Target, DUF3630 domain-containing protein from Veronia (possibly one domain of it): MRIYLLAELTLLPYNPDSGRLILTTSALDFDSAESIATSFFDLIGATVKDSQQDADLLSWLLDFEGCPLMARAEHYSASLWLETMGDSGQEELLFLSQWLPSQMGIKIACF

Starting antibody Fv, with the heavy chain marked H:, the light chain marked L:, and residues numbered sequentially along each chain: VH: EVQLVESGGGLIQPGGSLRLSCAASGFTFSSIWMSWVRQAPGKGLEWVSVISDGGNTNYADSVKGRFTISRDNSKNTLYLQMSSLRAEDTAVYYCARYKLRKFDYWGQGTMVTVSS VL: DIQMTQSPFTLSASVGDRVTITCRASQSIGILLNWYQQKPGKAPKLLIYAASLLQSGVPSRFSGSESGTDFTLTISSLQPEDFATYYCQQGFRFPLTFGQGTKVEIK

Co-folded model of the target and the binder:
Amino acid sequence: MRIYLLAELTLLPYNPDSGRLILTTSALDFDSAESIATSFFDLIGATVKDSQQDADLLSWLLDFEGCPLMARAEHYSASLWLETMGDSGQEELLFLSQWLPSQMGIKIACF
Amino acid sequence: EVQLVESGGGLIQPGGSLRLSCAASGFTFSSIWMSWVRQAPGKGLEWVSVISDGGNTNYADSVKGRFTISRDNSKNTLYLQMSSLRAEDTAVYYCARYKLRKFDYWGQGTMVTVSS
Amino acid sequence: DIQMTQSPFTLSASVGDRVTITCRASQSIGILLNWYQQKPGKAPKLLIYAASLLQSGVPSRFSGSESGTDFTLTISSLQPEDFATYYCQQGFRFPLTFGQGTKVEIK
Repeated sequence: MRIYLLAELTLLPYNPDSGRLILTTSALDFDSAESIATSFFDLIGATVKDSQQDADLLSWLLDFEGCPLMARAEHYSASLWLETMGDSGQEELLFLSQWLPSQMGIKIACF
Repeated sequence: EVQLVESGGGLIQPGGSLRLSCAASGFTFSSIWMSWVRQAPGKGLEWVSVISDGGNTNYADSVKGRFTISRDNSKNTLYLQMSSLRAEDTAVYYCARYKLRKFDYWGQGTMVTVSS
Repeated sequence: DIQMTQSPFTLSASVGDRVTITCRASQSIGILLNWYQQKPGKAPKLLIYAASLLQSGVPSRFSGSESGTDFTLTISSLQPEDFATYYCQQGFRFPLTFGQGTKVEIK
């Protein structure tokens, strides 16, 4: 079954030391943030365990292949990103940084 | 540390049935996909079956309809129920974790011999 | 089904040599190609995943690369413990498939 993103996402260069995998799209605003994020979670096969909104920041606790990850979206910066939690998630983000460029609807930022 | 220990192998006649078990420890078993991979004596590796964390399954064509993969998350145990066994099913059967599209940890295997 | 074709079937090399093993997929698999090492009587051990990522605990002399459907495992300086059979495997689509293996023999 093919999973479609609701908007084209631009993957920023990934620094393994940062613990953050960042995507941007001009399509992300207050009304679209949750649906764009959940389409991205479906693309990577992550399950949402919990969600929360703190002012202009949306947060999701994800289970990705047995690993807890935090996802966040901020509509003012049009950004969606995954963060490591504690000591885990580095392998998962590194894998995603290599795999996502091959997926339909993912562009690579040039720098 | 991640450990996978297979058991249940042995000598069986063609047409017979056998159930393999794989005891898992050192990780959250219920959140991880698990797989069986086999290797006939002197031959290469052949994927057999996979089961997702949610219980969805997939099988190699060579075993479809004869083998059933299952899991019991309360016992941290993976199973392979084999029936209608054939000589070409003779192999070492490995239990493996399937994560990030790779088999990152393997057990030491259990030998199944199908012979008259 | 996606066929994985390894070459060579067998190679002989000396300690310190640079060793290259290749694997070709019959159709596009993106970067979802893994490399395993197997020693006689032992289970396979993952070395490389996602074509180029080194599994934790694997020596840095192992590396992987890809071009289209051609994948390469390189051992930069062969060590005595690297005597083994190496398998590639695609993780792109079921049925998951392995190459036939490459036996590396130390001279």

All structures and binding outcomes below were computed, and no laboratory measurement of affinity supports them.

## Step 1: H:K99R and L:Y49H

Two mutations were made together: H:K99R in CDR-H3 and L:Y49H in the light-chain framework. Predicted binding was weaker, and the starting design stayed the reference.

H:Lys99 had lain against target Glu65, in a loop, and formed a salt bridge with target Glu92, on a helix. H:Arg99 kept the positive charge and was modelled with salt bridges to both target Glu91 and Glu92, plus a side-chain hydrogen bond to the backbone of Glu65. The loss was at the other position. L:Tyr49 had packed against target Glu91 and Phe95, while L:His49 made only slight contact with either. The smaller histidine ring may have filled this spot less well, although the pair did not separate the two effects.

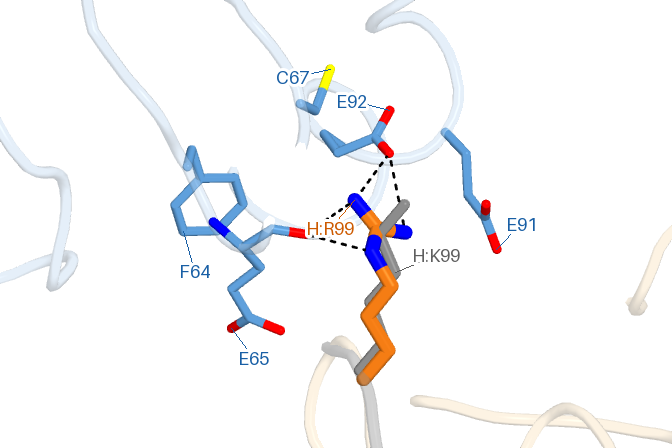
Close-up of H:K99R, with the old side chain in gray, the new one in orange and target residues, including Glu65, Glu91 and Glu92, in blue. The close-ups each come from a single predicted structure, whose polar contacts are dashed; the text counts only contacts that most of the models share.

## Step 2: L:Q55R and L:F92N

The next pair was L:Q55R in CDR-L2 and L:F92N in CDR-L3. Predicted affinity rose, and the design carrying both mutations became the reference.

The contacts did not explain the gain. L:Gln55 had only grazed target Glu91, and L:Arg55 held no lasting contact with the target at all. L:Phe92 had not touched the target steadily, and neither did L:Asn92. Both changes replaced a side chain at the margin of the interface or outside it, so any benefit probably came by a route that a list of contacts does not show.

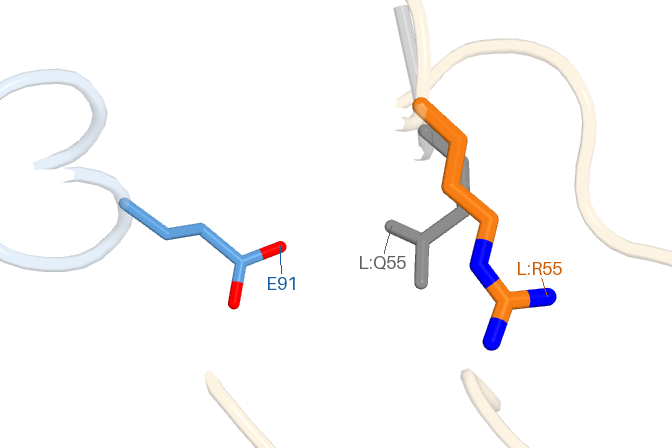
Close-up of L:Q55R near target Glu91.

## Step 3: H:S31K and H:L100I

This step combined H:S31K in CDR-H1 with H:L100I in CDR-H3. The modelled interaction became far weaker, and the reference was unchanged.

H:Leu100 had been a central contact. Its side chain packed against target Phe64, Glu91, Glu92 and Phe95, and its own backbone formed a hydrogen bond with target Glu65. H:Ser31 had sat lightly beside target Asp63, Glu65 and Gly66. With both mutations in place, the model gave no trustworthy placement, so the new contacts could not be read. Isoleucine is as greasy as leucine but branches closer to the backbone, and that difference in shape may have mattered. The lysine could equally have contributed.

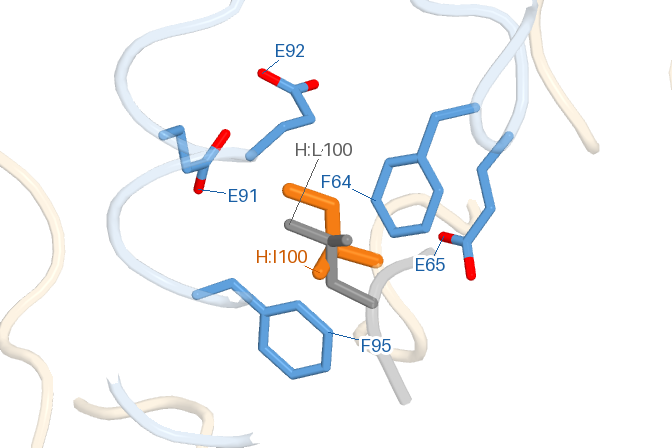
Close-up of H:L100I with target Phe64, Glu65, Glu91, Glu92 and Phe95.

## Step 4: L:L32F and L:L53Q

Here L:L32F in CDR-L1 was paired with L:L53Q in CDR-L2. The pair strongly underperformed the reference in silico and was not carried forward.

L:Leu32 had packed against target Phe95 and Trp99, and L:Leu53 against target Leu94 and Gln98, all on one helix. The altered design had no reliably modelled pose, leaving nothing firm to compare. One possible reason is that L:Gln53 put a polar side chain where a greasy one had met target Leu94. The larger ring of L:Phe32 may also have fitted poorly, and this step could not tell the two apart.

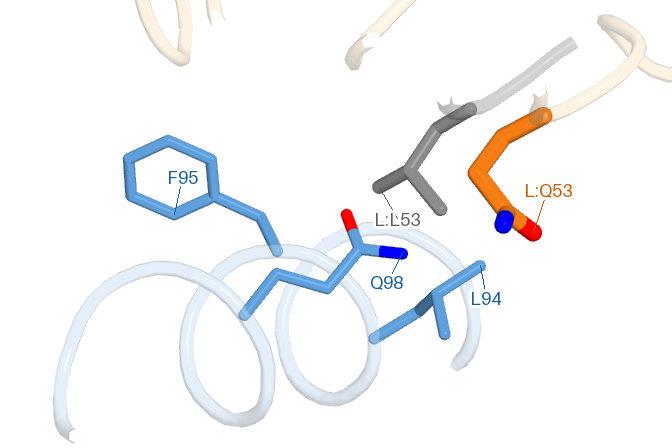
Close-up of L:L53Q with target Leu94, Phe95 and Gln98.

## Step 5: H:L100Y and L:A50S

H:L100Y in CDR-H3 was tried with L:A50S in CDR-L2. Predicted binding was much weaker, so the reference from step 2 was kept.

H:Leu100 still held its place among target Phe64, Glu91, Glu92 and Phe95, with its backbone hydrogen bond to Glu65. L:Ala50 packed against target Phe95. Once again the mutated design could not be placed with confidence. Tyrosine is bulkier than leucine and carries a polar hydroxyl, so it may not have suited the space that leucine filled. L:A50S was a much smaller change, but its share of the loss remained unknown.

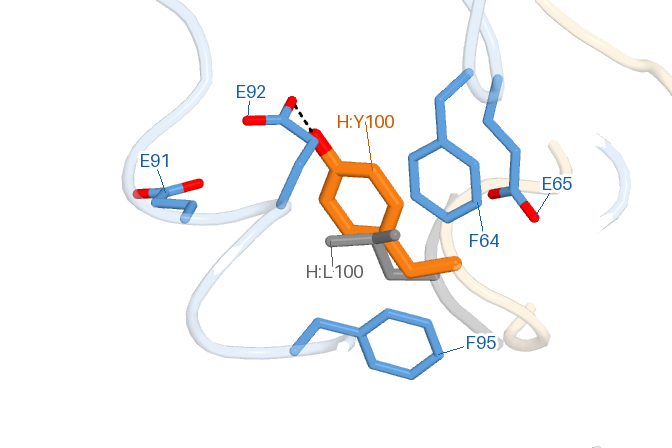
Close-up of H:L100Y with target Phe64, Glu65, Glu91, Glu92 and Phe95.

## Step 6: H:I32F and L:S52A

The mutations were H:I32F in CDR-H1 and L:S52A in CDR-L2. Together they were expected to hurt binding, and the reference stood.

H:Ile32 had only skimmed target Glu65 and Gly66, and H:Phe32 did the same despite its larger ring. L:Ser52 had lightly touched target Gln98, a contact that L:Ala52 did not keep. A change also appeared at an unmutated residue: H:Lys99 gained a salt bridge with target Glu91 but lost its side-chain hydrogen bond to the backbone of target Glu65. The drop may reflect that shift in H:Lys99, though the contacts gave no decisive explanation.

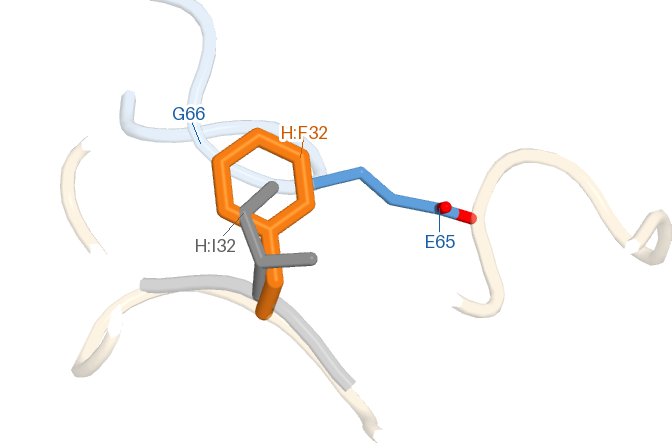
Close-up of H:I32F with target Glu65 and Gly66.

## Step 7: H:G54R and H:R101K

Step 7 joined H:G54R in CDR-H2 to H:R101K in CDR-H3. This pair outperformed the reference in silico and replaced it.

H:Gly54 has no side chain and had made no steady contact, whereas H:Arg54 formed a hydrogen bond with target Thr47, on a strand. H:Arg101 had barely reached target Phe95, while H:Lys101 packed against both Phe95 and Trp99. The unmutated L:Tyr49 also gained a hydrogen bond with target Glu91. The improvement was consistent with a long polar side chain reaching Thr47 and closer packing along the helix, but the two mutations were not tested apart.

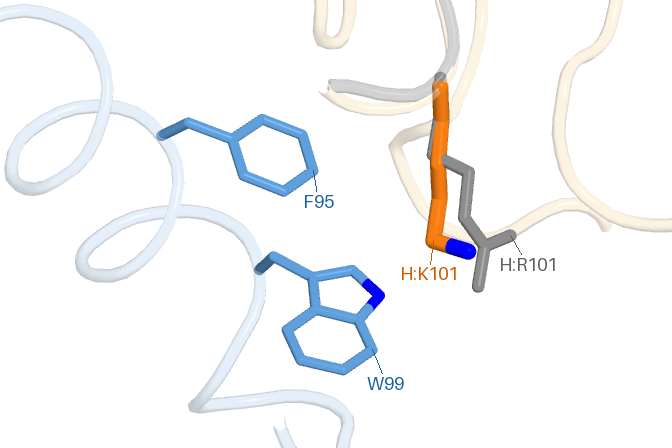
Close-up of H:R101K with target Phe95 and Trp99.

## Step 8: H:R54T and L:L32S

H:R54T in CDR-H2 and L:L32S in CDR-L1 were introduced together. The computed affinity fell, and the design from step 7 remained the reference.

H:Arg54 had been hydrogen-bonded to target Thr47, and the shorter H:Thr54 made no steady contact. L:Leu32 had packed against target Phe95 and Trp99, whereas L:Ser32 only brushed Trp99. Both positions thus lost contact. Serine is small and polar, so it was probably a poor replacement for leucine beside two aromatic rings, but the loss of H:Arg54 may have counted as well.

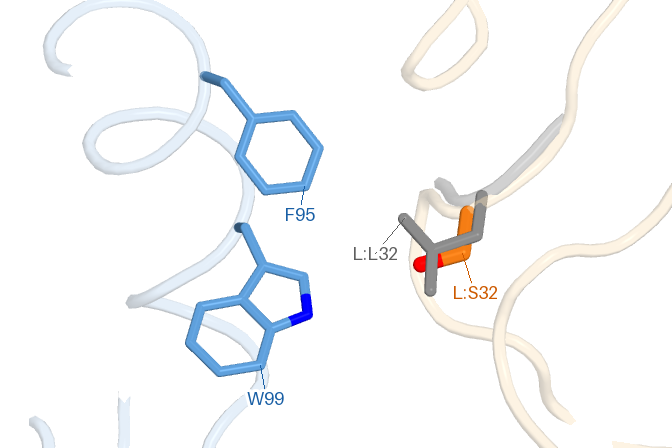
Close-up of L:L32S with target Phe95 and Trp99.

## Step 9: H:K99P and L:Y49F

The pair was H:K99P in CDR-H3 and L:Y49F in the light-chain framework. The modelled interaction was far weaker, and neither mutation was kept.

H:Lys99 had formed a salt bridge with target Glu92. H:Pro99, which has no charge, made only slight contact with target Glu65. L:Phe49 kept the packing of L:Tyr49 against target Glu91 and Phe95 but lost the hydrogen bond to Glu91, as expected for a ring without a hydroxyl. H:Lys101 also stopped packing against target Phe95. Losing the positive charge at H:99, opposite acidic residues, was a likely contributor, though not one this step isolated.

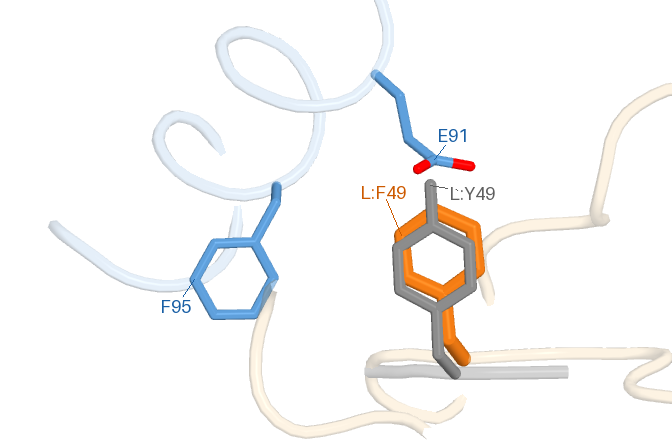
Close-up of L:Y49F with target Glu91 and Phe95.

## Step 10: L:L32A and L:Y49S

Two light-chain side chains were shortened at once, through L:L32A in CDR-L1 and L:Y49S in the framework. Predicted binding dropped sharply, and the reference did not change.

L:Leu32 had packed against target Phe95 and Trp99. L:Tyr49 had packed against Glu91 and Phe95 while hydrogen-bonding to Glu91. The model found no dependable arrangement for the mutated design, so the replacement contacts were unknown. Both new side chains were much smaller, and the helix around target Phe95 probably lost packing from two neighboring sides.

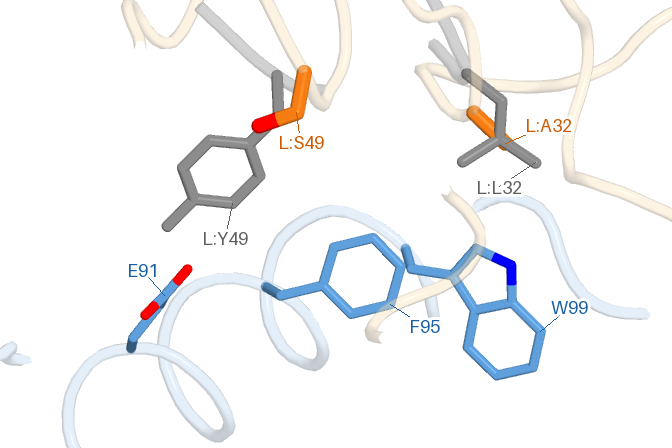
Close-up of L:Y49S and L:L32A with target Glu91, Phe95 and Trp99.

## Step 11: L:I31T and L:Y49A

L:I31T in CDR-L1 was combined with L:Y49A in the framework. The result was a much lower predicted affinity, and the reference held.

L:Ile31 had packed against target Gln98, which L:Thr31 merely grazed. L:Ala49 had no steady contact where L:Tyr49 had packed against target Glu91 and Phe95 and hydrogen-bonded to Glu91. The unmutated L:Ala50 also lost its packing on Phe95. Alanine has neither the ring nor the hydroxyl of tyrosine, which plausibly accounts for much of the lost contact, while L:I31T remained a possible contributor.

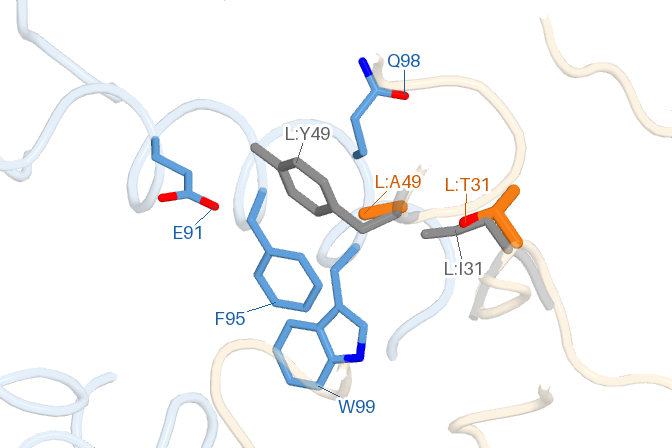
Close-up of L:Y49A and L:I31T with target Glu91, Phe95, Gln98 and Trp99.

## Step 12: H:S31D and L:Y49R

This step placed H:S31D in CDR-H1 alongside L:Y49R in the framework. The pair was expected to hurt binding badly, and it was set aside.

H:Ser31 had by now formed a hydrogen bond with target Asp63, and L:Tyr49 had kept its packing and hydrogen bond at target Glu91 and Phe95. No credible pose emerged for the mutated design. An aspartate at H:31 would bring a negative charge toward the negative Asp63, a likely source of repulsion. The loss of the L:Tyr49 ring was an equally open explanation.

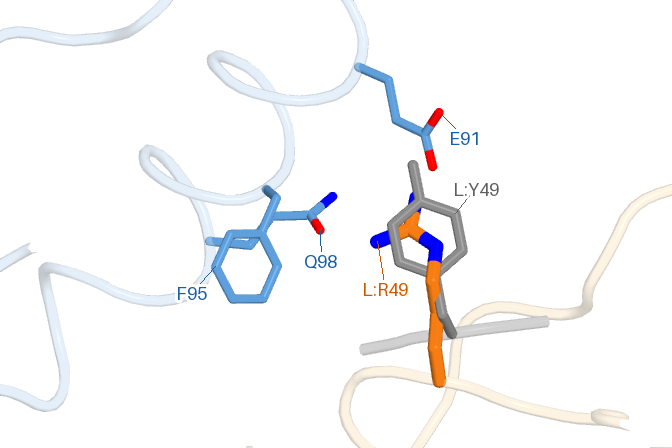
Close-up of L:Y49R with target Glu91, Phe95 and Gln98.

## Step 13: H:S31N and H:R54W

H:S31N in CDR-H1 and H:R54W in CDR-H2 were made together. They underperformed the reference in silico, so the step 7 design was retained.

H:Ser31 lost its hydrogen bond with target Asp63 when it became H:Asn31, which packed against Gly66 instead. H:Trp54 made no steady contact, so the hydrogen bond between H:Arg54 and target Thr47 also disappeared. H:Leu100 gained packing on target Glu65, but H:Lys101 lost its packing on Phe95 and Trp99. Tryptophan's bulk evidently did not replace arginine's polar contact here, though the asparagine may have shared in the loss.

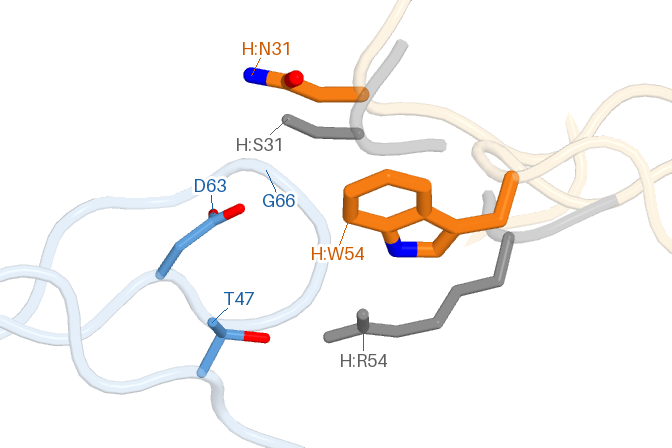
Close-up of H:S31N and H:R54W with target Thr47, Asp63 and Gly66.

## Step 14: H:R54Y and H:K101N

The mutations were H:R54Y in CDR-H2 and H:K101N in CDR-H3. Predicted binding was far weaker, and the reference was left as it was.

H:Arg54 had hydrogen-bonded to target Thr47, and H:Lys101 had packed against target Phe95 and Trp99. The mutated design lacked a confidently modelled pose, so neither new side chain could be assigned contacts. Asparagine is shorter than lysine and probably could not cover the two aromatic residues as well. The pairing left the effect of H:Tyr54 unresolved.

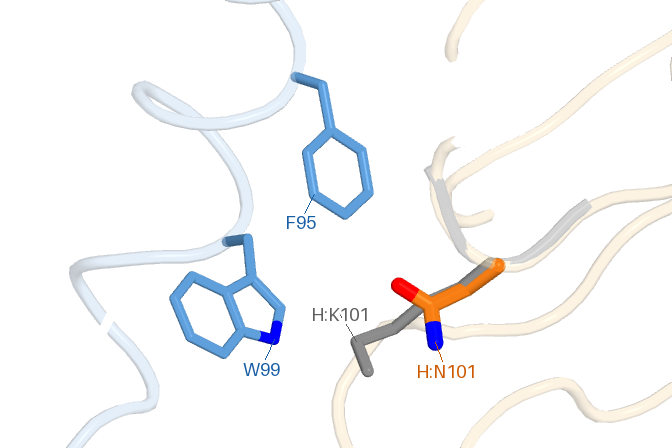
Close-up of H:K101N with target Phe95 and Trp99.

## Step 15: H:K102A and L:R93D

H:K102A in CDR-H3 was paired with L:R93D in CDR-L3. The modelled interaction became stronger, and this design became the new reference.

The contacts alone would not have suggested it. H:Lys102 had formed a salt bridge with target Glu91, and H:Ala102 made no steady contact. Position L:93 had no lasting contact before or after the mutation. The one recorded gain was at H:Ile32, which now packed against target Glu65. That salt bridge therefore appeared dispensable in this combination, but the reason for the improvement stayed unclear.

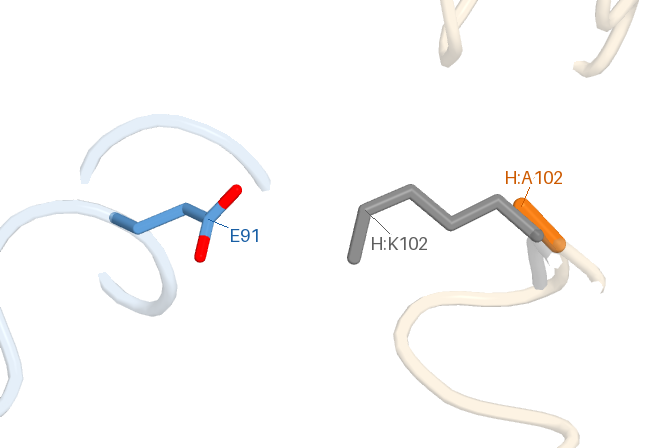
Close-up of H:K102A near target Glu91.

## Step 16: H:S31Q and L:Y49F

H:S31Q in CDR-H1 was introduced with L:Y49F, the framework mutation also seen in step 9. Predicted affinity fell, though less severely than in that earlier pairing, and the reference stayed in place.

H:Gln31 packed against target Asp63 and Gly66 but lacked the hydrogen bond that H:Ser31 had made with Asp63. L:Phe49 again kept the packing on target Glu91 and Phe95 without the hydrogen bond to Glu91. L:Leu53 gained packing on Phe95, while H:Ile32 lost its packing on Glu65. The missing hydrogen bonds may have outweighed the added packing.

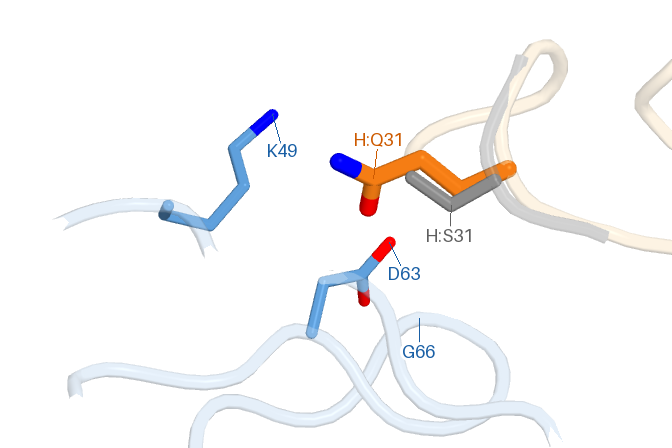
Close-up of H:S31Q with target Lys49, Asp63 and Gly66.

## Step 17: L:L32T and L:L53F

The light chain received L:L32T in CDR-L1 and L:L53F in CDR-L2. Predicted binding was essentially unchanged, and the reference was not replaced.

L:Thr32 only touched the edge of target Trp99, giving up the packing of L:Leu32 on Phe95 and Trp99. L:Phe53 kept the packing on target Leu94 and Gln98 and added Phe95, while L:Ile31 gained Trp99. In the heavy chain, H:Arg54 exchanged its hydrogen bond with target Thr47 for one to the backbone of Ala46, and H:Leu100 lost packing on Glu92. The larger aromatic side chain at L:53 may have offset the weaker contact at L:32.

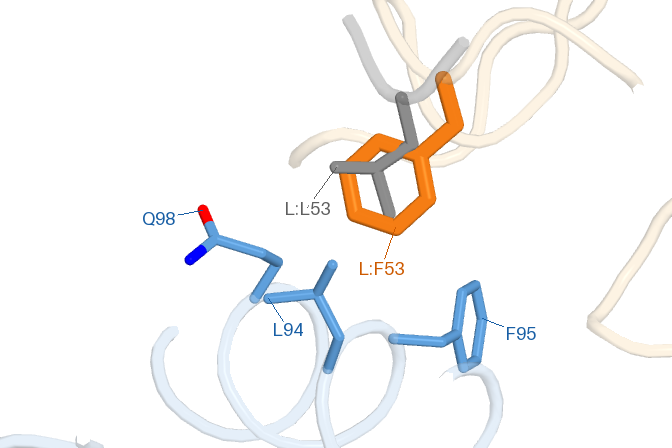
Close-up of L:L53F with target Leu94, Phe95 and Gln98.

## Step 18: H:L100F and L:Y49R

The mutations were H:L100F in CDR-H3 and L:Y49R in the framework. Predicted binding was much weaker, and the step 15 design remained the reference.

H:Phe100 kept its backbone hydrogen bond to target Glu65 and its packing on Glu91, Glu92 and Phe95, but lost Phe64. L:Arg49 barely met target Glu91 and Phe95, where L:Tyr49 had packed and hydrogen-bonded. Packing on Phe95 by H:Lys101 and L:Ala50 was also lost. A positive charge near Glu91 evidently did not make up for the missing tyrosine, although H:L100F may have added to the damage.

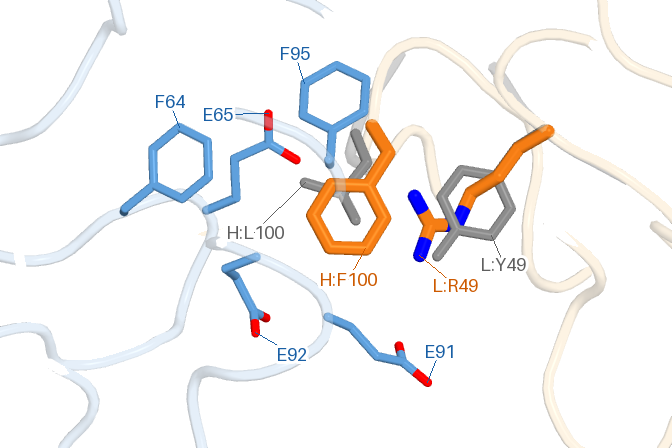
Close-up of H:L100F and L:Y49R with target Phe64, Glu65, Glu91, Glu92 and Phe95.

## The final design

The best design was the one from step 15. It carried H:G54R, H:R101K, H:K102A, L:Q55R, L:F92N and L:R93D, and its predicted binding was far stronger than that of the starting design. Its interface was modelled with confidence.

Final design, heavy and light chains: VH: EVQLVESGGGLIQPGGSLRLSCAASGFTFSSIWMSWVRQAPGKGLEWVSVISDRGNTNYADSVKGRFTISRDNSKNTLYLQMSSLRAEDTAVYYCARYKLKAFDYWGQGTMVTVSS VL: DIQMTQSPFTLSASVGDRVTITCRASQSIGILLNWYQQKPGKAPKLLIYAASLLRSGVPSRFSGSESGTDFTLTISSLQPEDFATYYCQQGNDFPLTFGQGTKVEIK

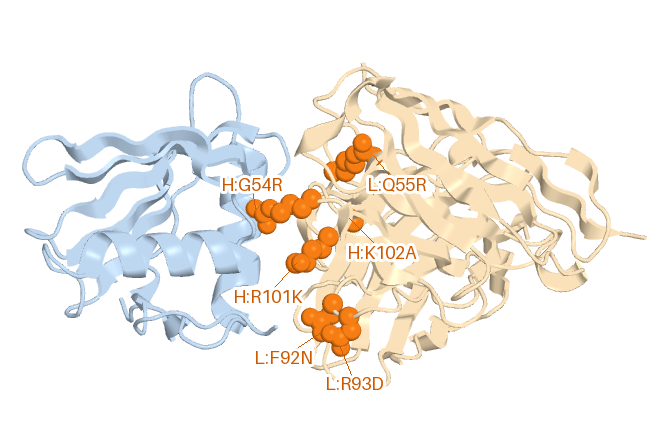
The whole final complex, with the target in pale blue, the binder in pale orange and the side chains that differ from the start shown as orange spheres.

## What this target wants from a binder

The predictions favored a greasy and aromatic surface around target Phe95 and Trp99, bordered by groups that suit the acidic residues Glu65, Glu91 and Glu92.

L:Tyr49 gave the most consistent lesson. Histidine, phenylalanine, serine, alanine and arginine were all tried there, and every design containing one was predicted to be weaker. Each came with a second mutation, but the pattern favored a side chain offering both a ring for Phe95 and a hydrogen bond to Glu91.

At H:100, leucine was favored. Isoleucine, tyrosine and phenylalanine each appeared in a much weaker pair, so neither a different shape nor a larger ring is advisable. At H:99, the predictions favored lysine, whose positive charge faces Glu92. Arginine kept that charge in a weaker pair, and proline lost it in a far weaker one.

On the light chain, leucine suited L:32, where phenylalanine, serine and alanine came with losses. Threonine was tolerated when L:53 became phenylalanine. Position L:53 favored a greasy side chain, leucine or possibly phenylalanine, over glutamine.

At the heavy-chain edge, H:Arg54 reached Thr47, and threonine, tryptophan and tyrosine did not improve on it. H:Lys101 was favored for covering Phe95 and Trp99, with asparagine best avoided. H:Ser31 was favored beside Asp63: lysine, aspartate, asparagine and glutamine all appeared in weaker designs.

Not every charge was worth keeping, since H:K102A removed a salt bridge within an improved pair. Changes at L:55, L:92 and L:93 also accompanied gains without steady target contacts, so those positions merit testing, but their individual effects remain unknown.